# A minibinder against nucleoside diphosphate kinase

The surface this binder covers on nucleoside diphosphate kinase from *Oleidesulfovibrio alaskensis* is built from loops and helices. It mixes aromatic and other nonpolar side chains with polar and charged ones. The binder is a 69-residue protein with a helix and four strands.

Target sequence: MAERTFAIIKPDATRRNLEGPILSVIQQNGLRVVAMKKMRLTREQAEGFYHVHKERPFFASLTDFMTSGPIVAMVLEGDNAVARWRELMGATNPENAAEGTIRRQFAEGLEANSVHGSDAAETAAFEMGYFFNAMEITG

Starting binder sequence: ESEEERIVRDLLREGLRRLRASGEDRDVSYTVSEEDEGYISVLFYDRRGRPVLYVAYFRKRVFVQVYPR

Here is the predicted structure of the unmutated complex.
């Protein structure tokens, strides 16, 4: 039974033209890209996405970062996709990320860690619906 | 020492400095959190287990939230 999760290639990675290399790692590791679009978030869109952090003192800095350049939003599909994608991303600090993970290969530091993934199936459902309608998710 | 460990140490130092300045540094405990958004935070609790101070690091800045009683 295939599961779906939401993923982002963050502005620090798009700024370095890493979309291709990152997609290659994804597709070589048992995940299918079933939706994908490159976009620039507006501040309102970023604030809505990060609403759960609205009261945190770093909220404006977080939304500033995520609106600082283009992102690639994706829906990934595979066995245990939520957990699988988070494992493939690697630890937030790239020095602690396991070999073969995206962050070990590409991230420039804790603050520039290249990718986002949903932390649970419930969050994945919200995040996918926030970015994609059903016609955009092609299977 | 990794960059992550240095940041945690610096957050703990800053948090304790603020608690000492306000006279609230006795019998405090804390938790450390790391998040995929790329921030590290320390939440301090008083001896009753109530939150008193939140210190976070994100993109080379330190953010502080003080909790009222």
């Amino acid at each position: 039974m295939a599961e779906r999760t939401f993923a982002i290639i963050k502005p620090d990675a798009t700024r370095r033209n890493l979309e291709g290399p990152i997609l290659s790692v994804i597709q070589q590791n048992g995940l299918r890209v079933v939706a994908m679009k490159k976009m620039r978030l507006t501040r309102e869109q970023a604030e809505g996405f990060y609403h759960v952090h609205k009261e945190r003192p770093f909220f404006a800095s977080l939304t500033d970062f995520m609106t600082s350049g283009p992102i690639v939003a994706m829906v990934l599909e595979g066995d245990n996709a939520v957990a699988r994608w988070r494992e493939l991303m690697g630890a937030t600090n790239p020095e602690n990320a396991a070999e073969g993970t995206i962050r070990r290969q590409f991230a420039e530091g804790l603050e520039a860690n290249s990718v986002h993934g949903s932390d649970a199936a419930e969050t994945a459902a919200f995040e996918m619906g926030y970015f994609f309608n059903a016609m955009e998710i092609t299977g | 020492e990794s960059e992550e460990e240095r940041i945690v140490r610096d957050l703990l130092r800053e948090g304790l400095r603020r608690l000492r300045a306000s006279g609230e540094d006795r019998d405090v405990s804390y938790t450390v959190s790391e998040e995929d958004e790329g921030y590290i935070s320390v939440l301090f609790y008083d001896r009753r287990g109530r939150p008193v101070l939140y210190v976070a690091y994100f993109r080379k800045r330190v953010f502080v939230q003080v909790y009222p009683r």

All structures and outcomes here come from computation, and none has been measured. Each candidate is made from the best design so far, called the reference, and compared with it. The starting design is the first reference, and it cannot be placed on the target with confidence.

## The binder's strands and connecting loops

What happens when binder Tyr54, in the third strand, changes to Ile? Predicted affinity is lower, so Tyr54 stays. The change trades an aromatic ring and its hydroxyl for a smaller, branched side chain. Neither design has a reliable placement, so contacts cannot explain the drop.

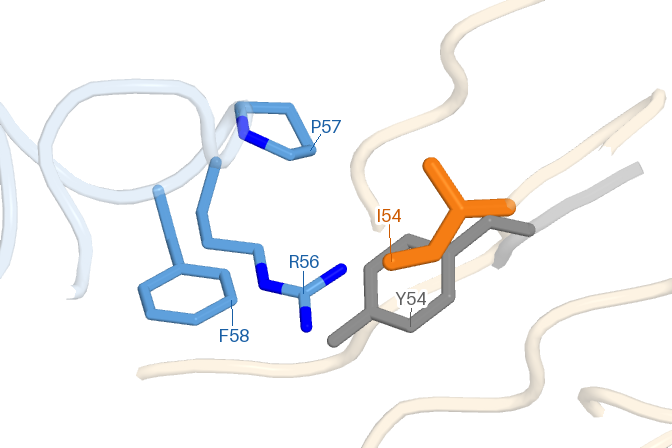
Binder Tyr54 to Ile is shown with target Arg56, Pro57 and Phe58, with the old side chain gray, the new one orange and target residues blue. Here and below, any dashes link polar atoms that lie close in one sampled model; the description keeps to bonds found in a majority of the models.

Does changing binder Lys60 to Ala make a difference? Predicted affinity is about the same, and the change is not kept. Removing this long, positively charged loop side chain leaves the binder's position as uncertain as before.

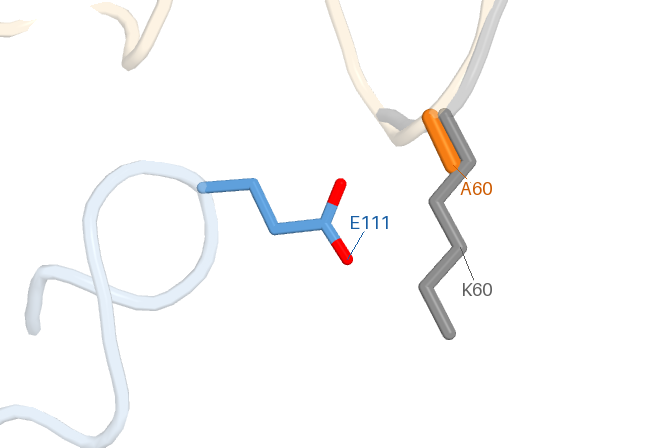
Binder Lys60 to Ala is shown with target Glu111.

What about binder Asp36 to His, in another loop? There is little change in predicted affinity. A carboxylate gives way to a larger, mostly neutral ring, but neither version settles into a dependable pose. Asp36 remains.

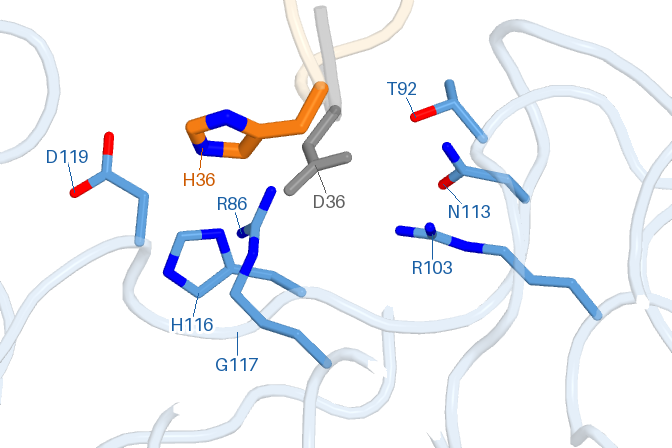
Binder Asp36 to His is shown among target residues including Arg86, Thr92, Arg103 and Asn113.

How does binder Gly38 to Asn fare? This candidate has lower predicted affinity and is set aside. It adds a polar side chain to the second strand where there was none, but with both poses uncertain, no particular contact can be blamed.

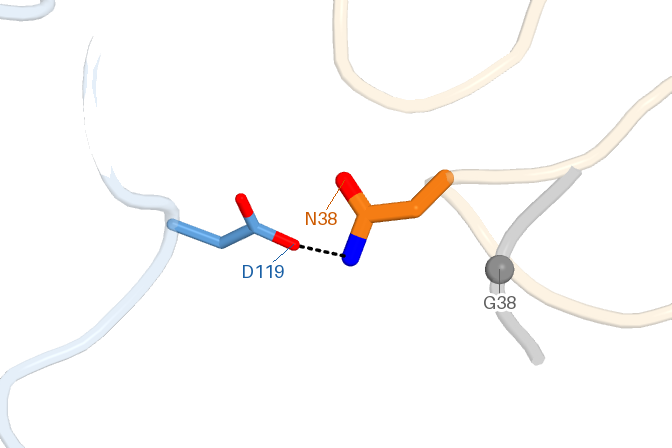
Binder Gly38 to Asn is shown near target Asp119, with the old binder laid onto the new pose.

What comes of changing binder Tyr39 to Met and Phe58 to His together? Predicted affinity is essentially unchanged. The second strand loses an aromatic ring and the third receives a more polar one, yet the binder still has no clear placement. Neither change is carried forward.

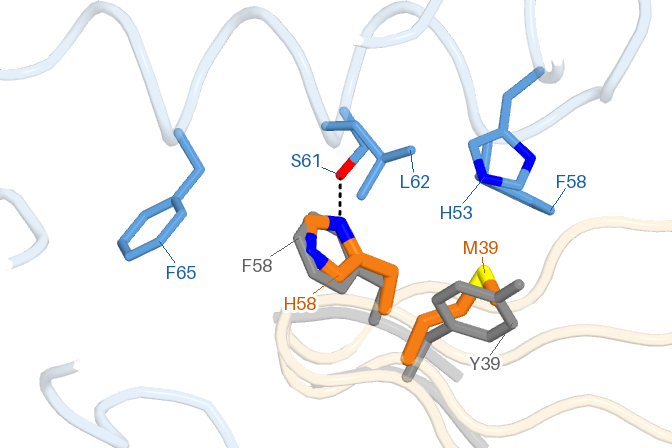
Binder Tyr39 to Met and Phe58 to His are shown with target His53, Phe58, Ser61, Leu62 and Phe65.

And if the binder takes both Phe58 to Tyr and Phe63 to Tyr? Predicted affinity is higher, and this candidate becomes the reference. The binder now has a well-defined pose. Its Tyr58, in the third strand, rests against target Phe58, Ser61 and Leu62, while its Tyr63, in the fourth, lies against target Pro57 and Phe58.

Tyrosine keeps a ring for covering nonpolar surface and adds a polar tip, which may suit the edge of this patch. Because the changes arrive together, this candidate cannot show how much each contributes.

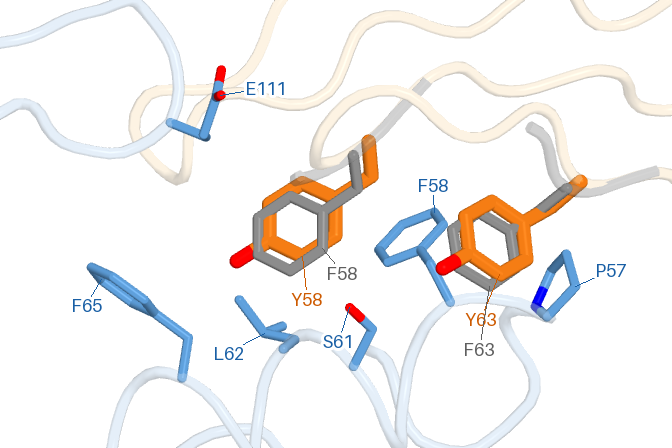
Binder Phe58 to Tyr and Phe63 to Tyr are shown with target residues including Pro57, Phe58, Ser61 and Leu62.

## The binder's helix and the strands facing the target

Does binder Ala21 to Leu, in the helix, matter? Predicted affinity stays about level, so Ala21 is retained. Neither side chain makes consistent contact with the target. Elsewhere, binder Tyr58 gains contact with target Glu111 and binder Gln65 loses contact with target Pro57, with no evident net benefit.

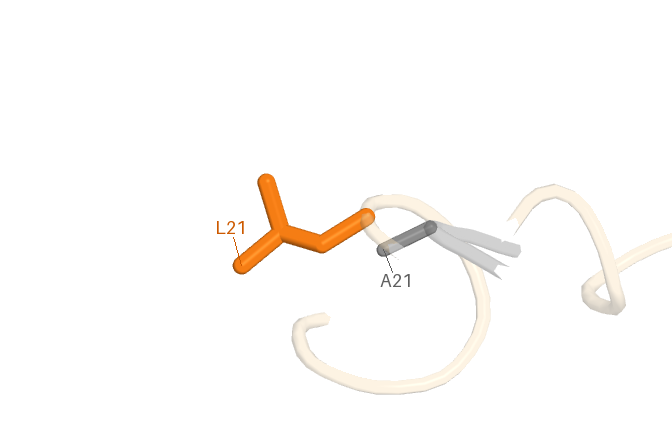
Binder Ala21 to Leu is shown, with no target residue near enough to draw.

What follows from binder Gly38 to Leu together with Gln65 to Leu? The pair lowers predicted affinity, and both are dropped. In the reference, Gly38 just grazes target Thr92, Leu110, Glu111 and Asn113, and Gln65, in the fourth strand, leans on target Pro57. The candidate has no reliable pose. Leucine may be too bulky for the space at position 38, although either change could be responsible.

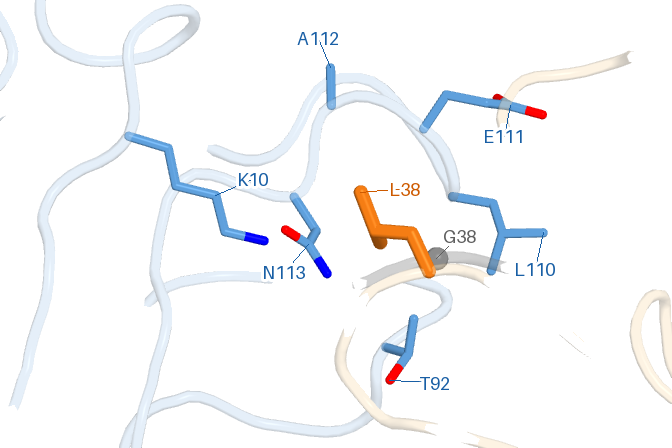
Binder Gly38 to Leu is shown with target residues including Thr92, Leu110, Glu111 and Asn113.

How does the binder respond to Tyr54 to Phe combined with Tyr58 to Phe? Its predicted affinity is lower, so both tyrosines stay. In the reference, Tyr54 lies along target Arg56, Pro57 and Phe58, and Tyr58 covers target Phe58, Ser61 and Leu62. With both hydroxyls removed, the placement becomes uncertain. This suggests that the ring alone is insufficient in at least one of these positions.

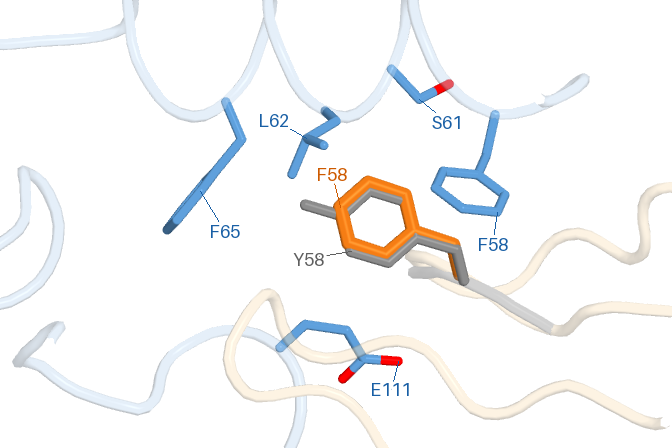
Binder Tyr58 to Phe is shown with target Phe58, Ser61, Leu62, Phe65 and Glu111.

What does binder Tyr54 to Lys do? Predicted affinity is far lower, and the reference stands. The ring that lay against target Arg56, Pro57 and Phe58 is gone, and the binder can no longer be placed reliably. A flexible lysine probably covers that surface poorly, and its positive charge may be unwelcome beside the target's arginine.

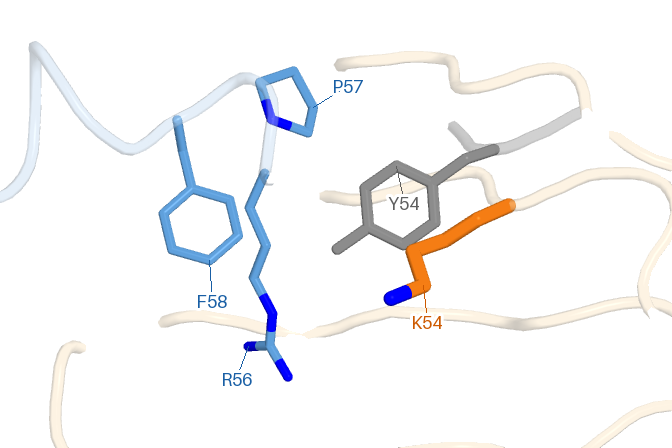
Binder Tyr54 to Lys is shown with target Arg56, Pro57 and Phe58.

What if binder Leu16 to Arg is paired with Tyr58 to Phe? The result is lower predicted affinity, and neither change is kept. Helix position 16 has no consistent target contact before or after, and the new phenylalanine still meets target Phe58, Ser61 and Leu62.

The contacts that differ lie elsewhere. Hydrogen bonds disappear between binder Glu3 and target Asn93 and between binder Tyr39 and target His53. Glu3 also loses its close approach to the similarly charged target Glu95. The lost bonds may outweigh that relief, but the effects of the two changes cannot be separated here.

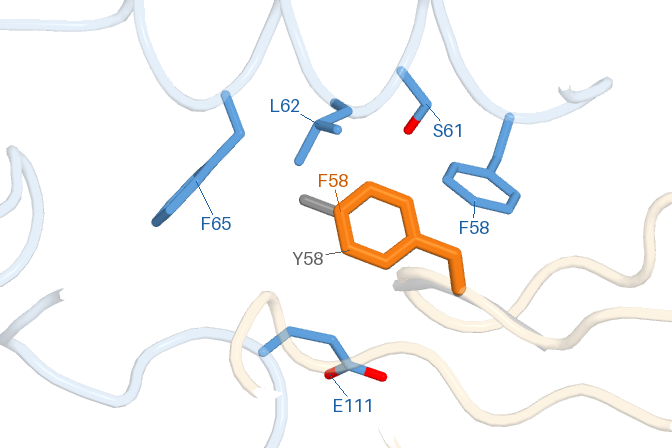
Binder Tyr58 to Phe is shown beside target residues including Phe58, Ser61 and Leu62.

How does binder Gly38 to Asn fare on the present reference? It gives far lower predicted affinity, so glycine stays. Gly38 sits just within reach of target Thr92, Leu110, Glu111 and Asn113, whereas the asparagine version has no dependable pose. Since candidates with polar asparagine and nonpolar leucine both lose ground, a lack of room is a plausible reason.

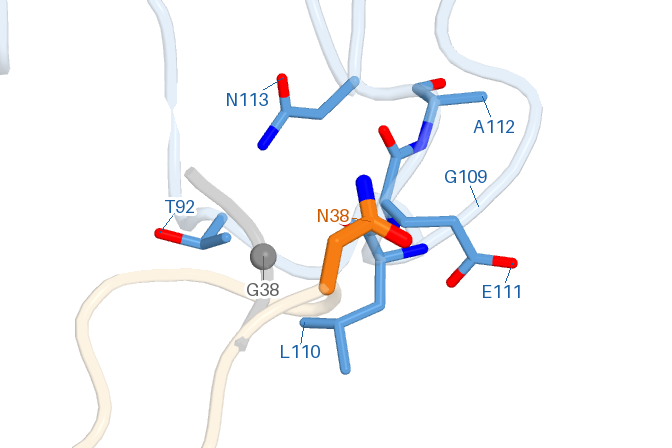
Binder Gly38 to Asn is shown near target Thr92, Leu110, Glu111 and Asn113, with the candidate laid onto the reference's pose.

What is the effect of binder Glu35 to Asn along with Tyr54 to Gln? Predicted affinity is much lower, and both changes are discarded. Glu35, in the first strand, only brushes target Thr92, while Tyr54 rests on target Arg56, Pro57 and Phe58. The candidate's placement is uncertain. Losing the tyrosine is the likelier cause, given the other results at position 54, though the change at 35 may contribute.

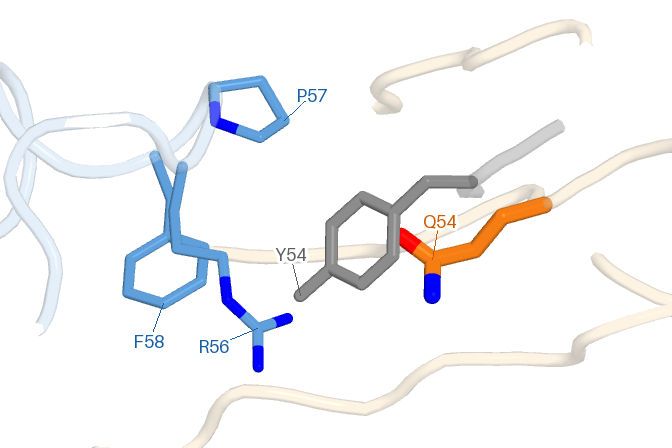
Binder Tyr54 to Gln is shown with target Arg56, Pro57 and Phe58.

## The target surface from His53 to Leu62

What happens with binder Leu43 to Glu, in the second strand? Predicted affinity is higher, making this the new reference. Leucine has no consistent target contact, whereas glutamate lightly touches target Arg56. Binder Tyr67, in a loop, also gains a hydrogen bond to that arginine. The negative charge may help hold the arginine in a useful position, though Glu43 forms no salt bridge with it in the model.

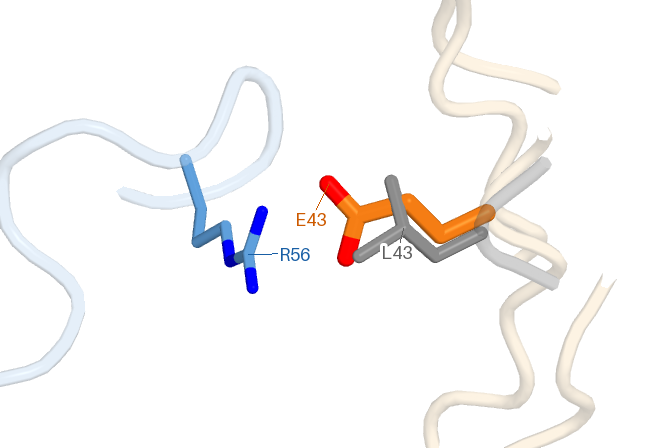
Binder Leu43 to Glu is shown with target Arg56.

What does binder Tyr58 to Phe do on its own? It lowers predicted affinity, so Tyr58 is kept. Both rings lie against target Phe58, Ser61 and Leu62. This single change isolates the hydroxyl as useful in the predictions, but the contacts do not reveal why.

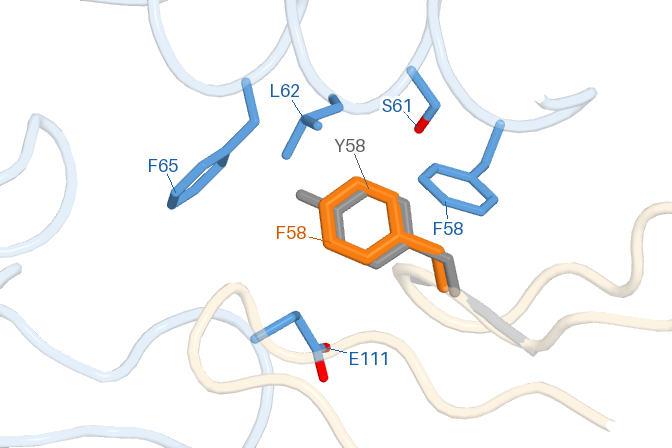
Binder Tyr58 to Phe is shown among target Phe58, Ser61, Leu62, Phe65 and Glu111.

How does binder Tyr39 to Trp, in the second strand, compare? The candidate has higher predicted affinity and becomes the reference. Tyrosine hydrogen-bonds to target His53 and rests against target His53 and Phe58. Tryptophan gives up the hydrogen bond but keeps that packing and extends it to target Leu62.

Nearby, binder Glu37 loses contact with target Leu62, and binder Asp36 gains packing against target Arg86. The larger ring's wider coverage of nonpolar surface plausibly outweighs the lost bond.

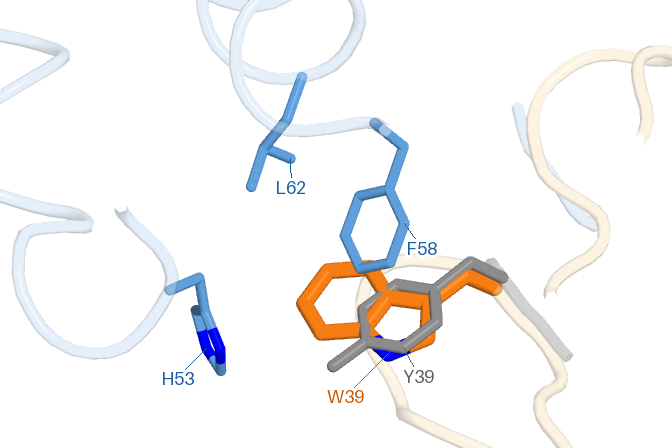
Binder Tyr39 to Trp is shown with target His53, Phe58 and Leu62.

## The whole interface

The best design overall carries Tyr39 to Trp, Leu43 to Glu, Phe58 to Tyr and Phe63 to Tyr. Its predicted affinity is far higher than that of the starting design, and its interface is modelled with confidence.

Final binder sequence: ESEEERIVRDLLREGLRRLRASGEDRDVSYTVSEEDEGWISVEFYDRRGRPVLYVAYYRKRVYVQVYPR

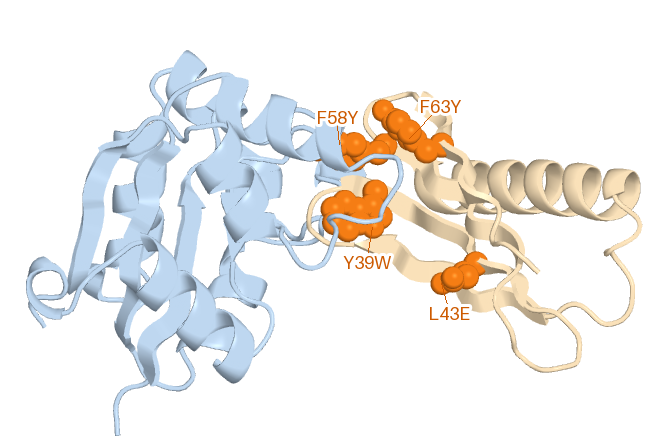
The final complex is shown with the target pale blue, the binder pale orange and the side chains that differ from the start as orange spheres.

The predictions favor a cluster of aromatic side chains around target Pro57, Phe58 and Leu62. The binder supplies Trp39, Tyr54, Tyr58 and Tyr63, with further packing from Ala56 and Gln65. Single changes support tryptophan over tyrosine at 39, tyrosine over isoleucine or lysine at 54, and tyrosine over phenylalanine at 58. Tyr63 belongs to the cluster, but its separate contribution is untested. Beside this patch, the predictions favor glutamate over leucine at binder position 43, near the target Arg56 to which binder Tyr67 hydrogen-bonds.

Polar contacts carry much of the remaining modelled interface, although their individual worth is not established. Binder Asp36 forms salt bridges with target Arg86 and Arg103, and binder Glu37 pairs with target Lys10 and hydrogen-bonds to target His116, so acidic side chains appear to suit this region. From the binder's helix, Glu3 and Glu4 hydrogen-bond to target Asn93, with Glu4 also reaching target Asn96. Binder Arg59 hydrogen-bonds to target Ser61 and lies against target Phe65 and Glu111.

The changes to avoid, according to the predictions, are adding bulk at binder Gly38, replacing Tyr54 with a nonaromatic side chain, and removing the hydroxyl of Tyr58. They favor a binder with broad rings on the nonpolar patch, acidic groups near the target's positive charges, and glycine where the second strand passes close to the target's loops.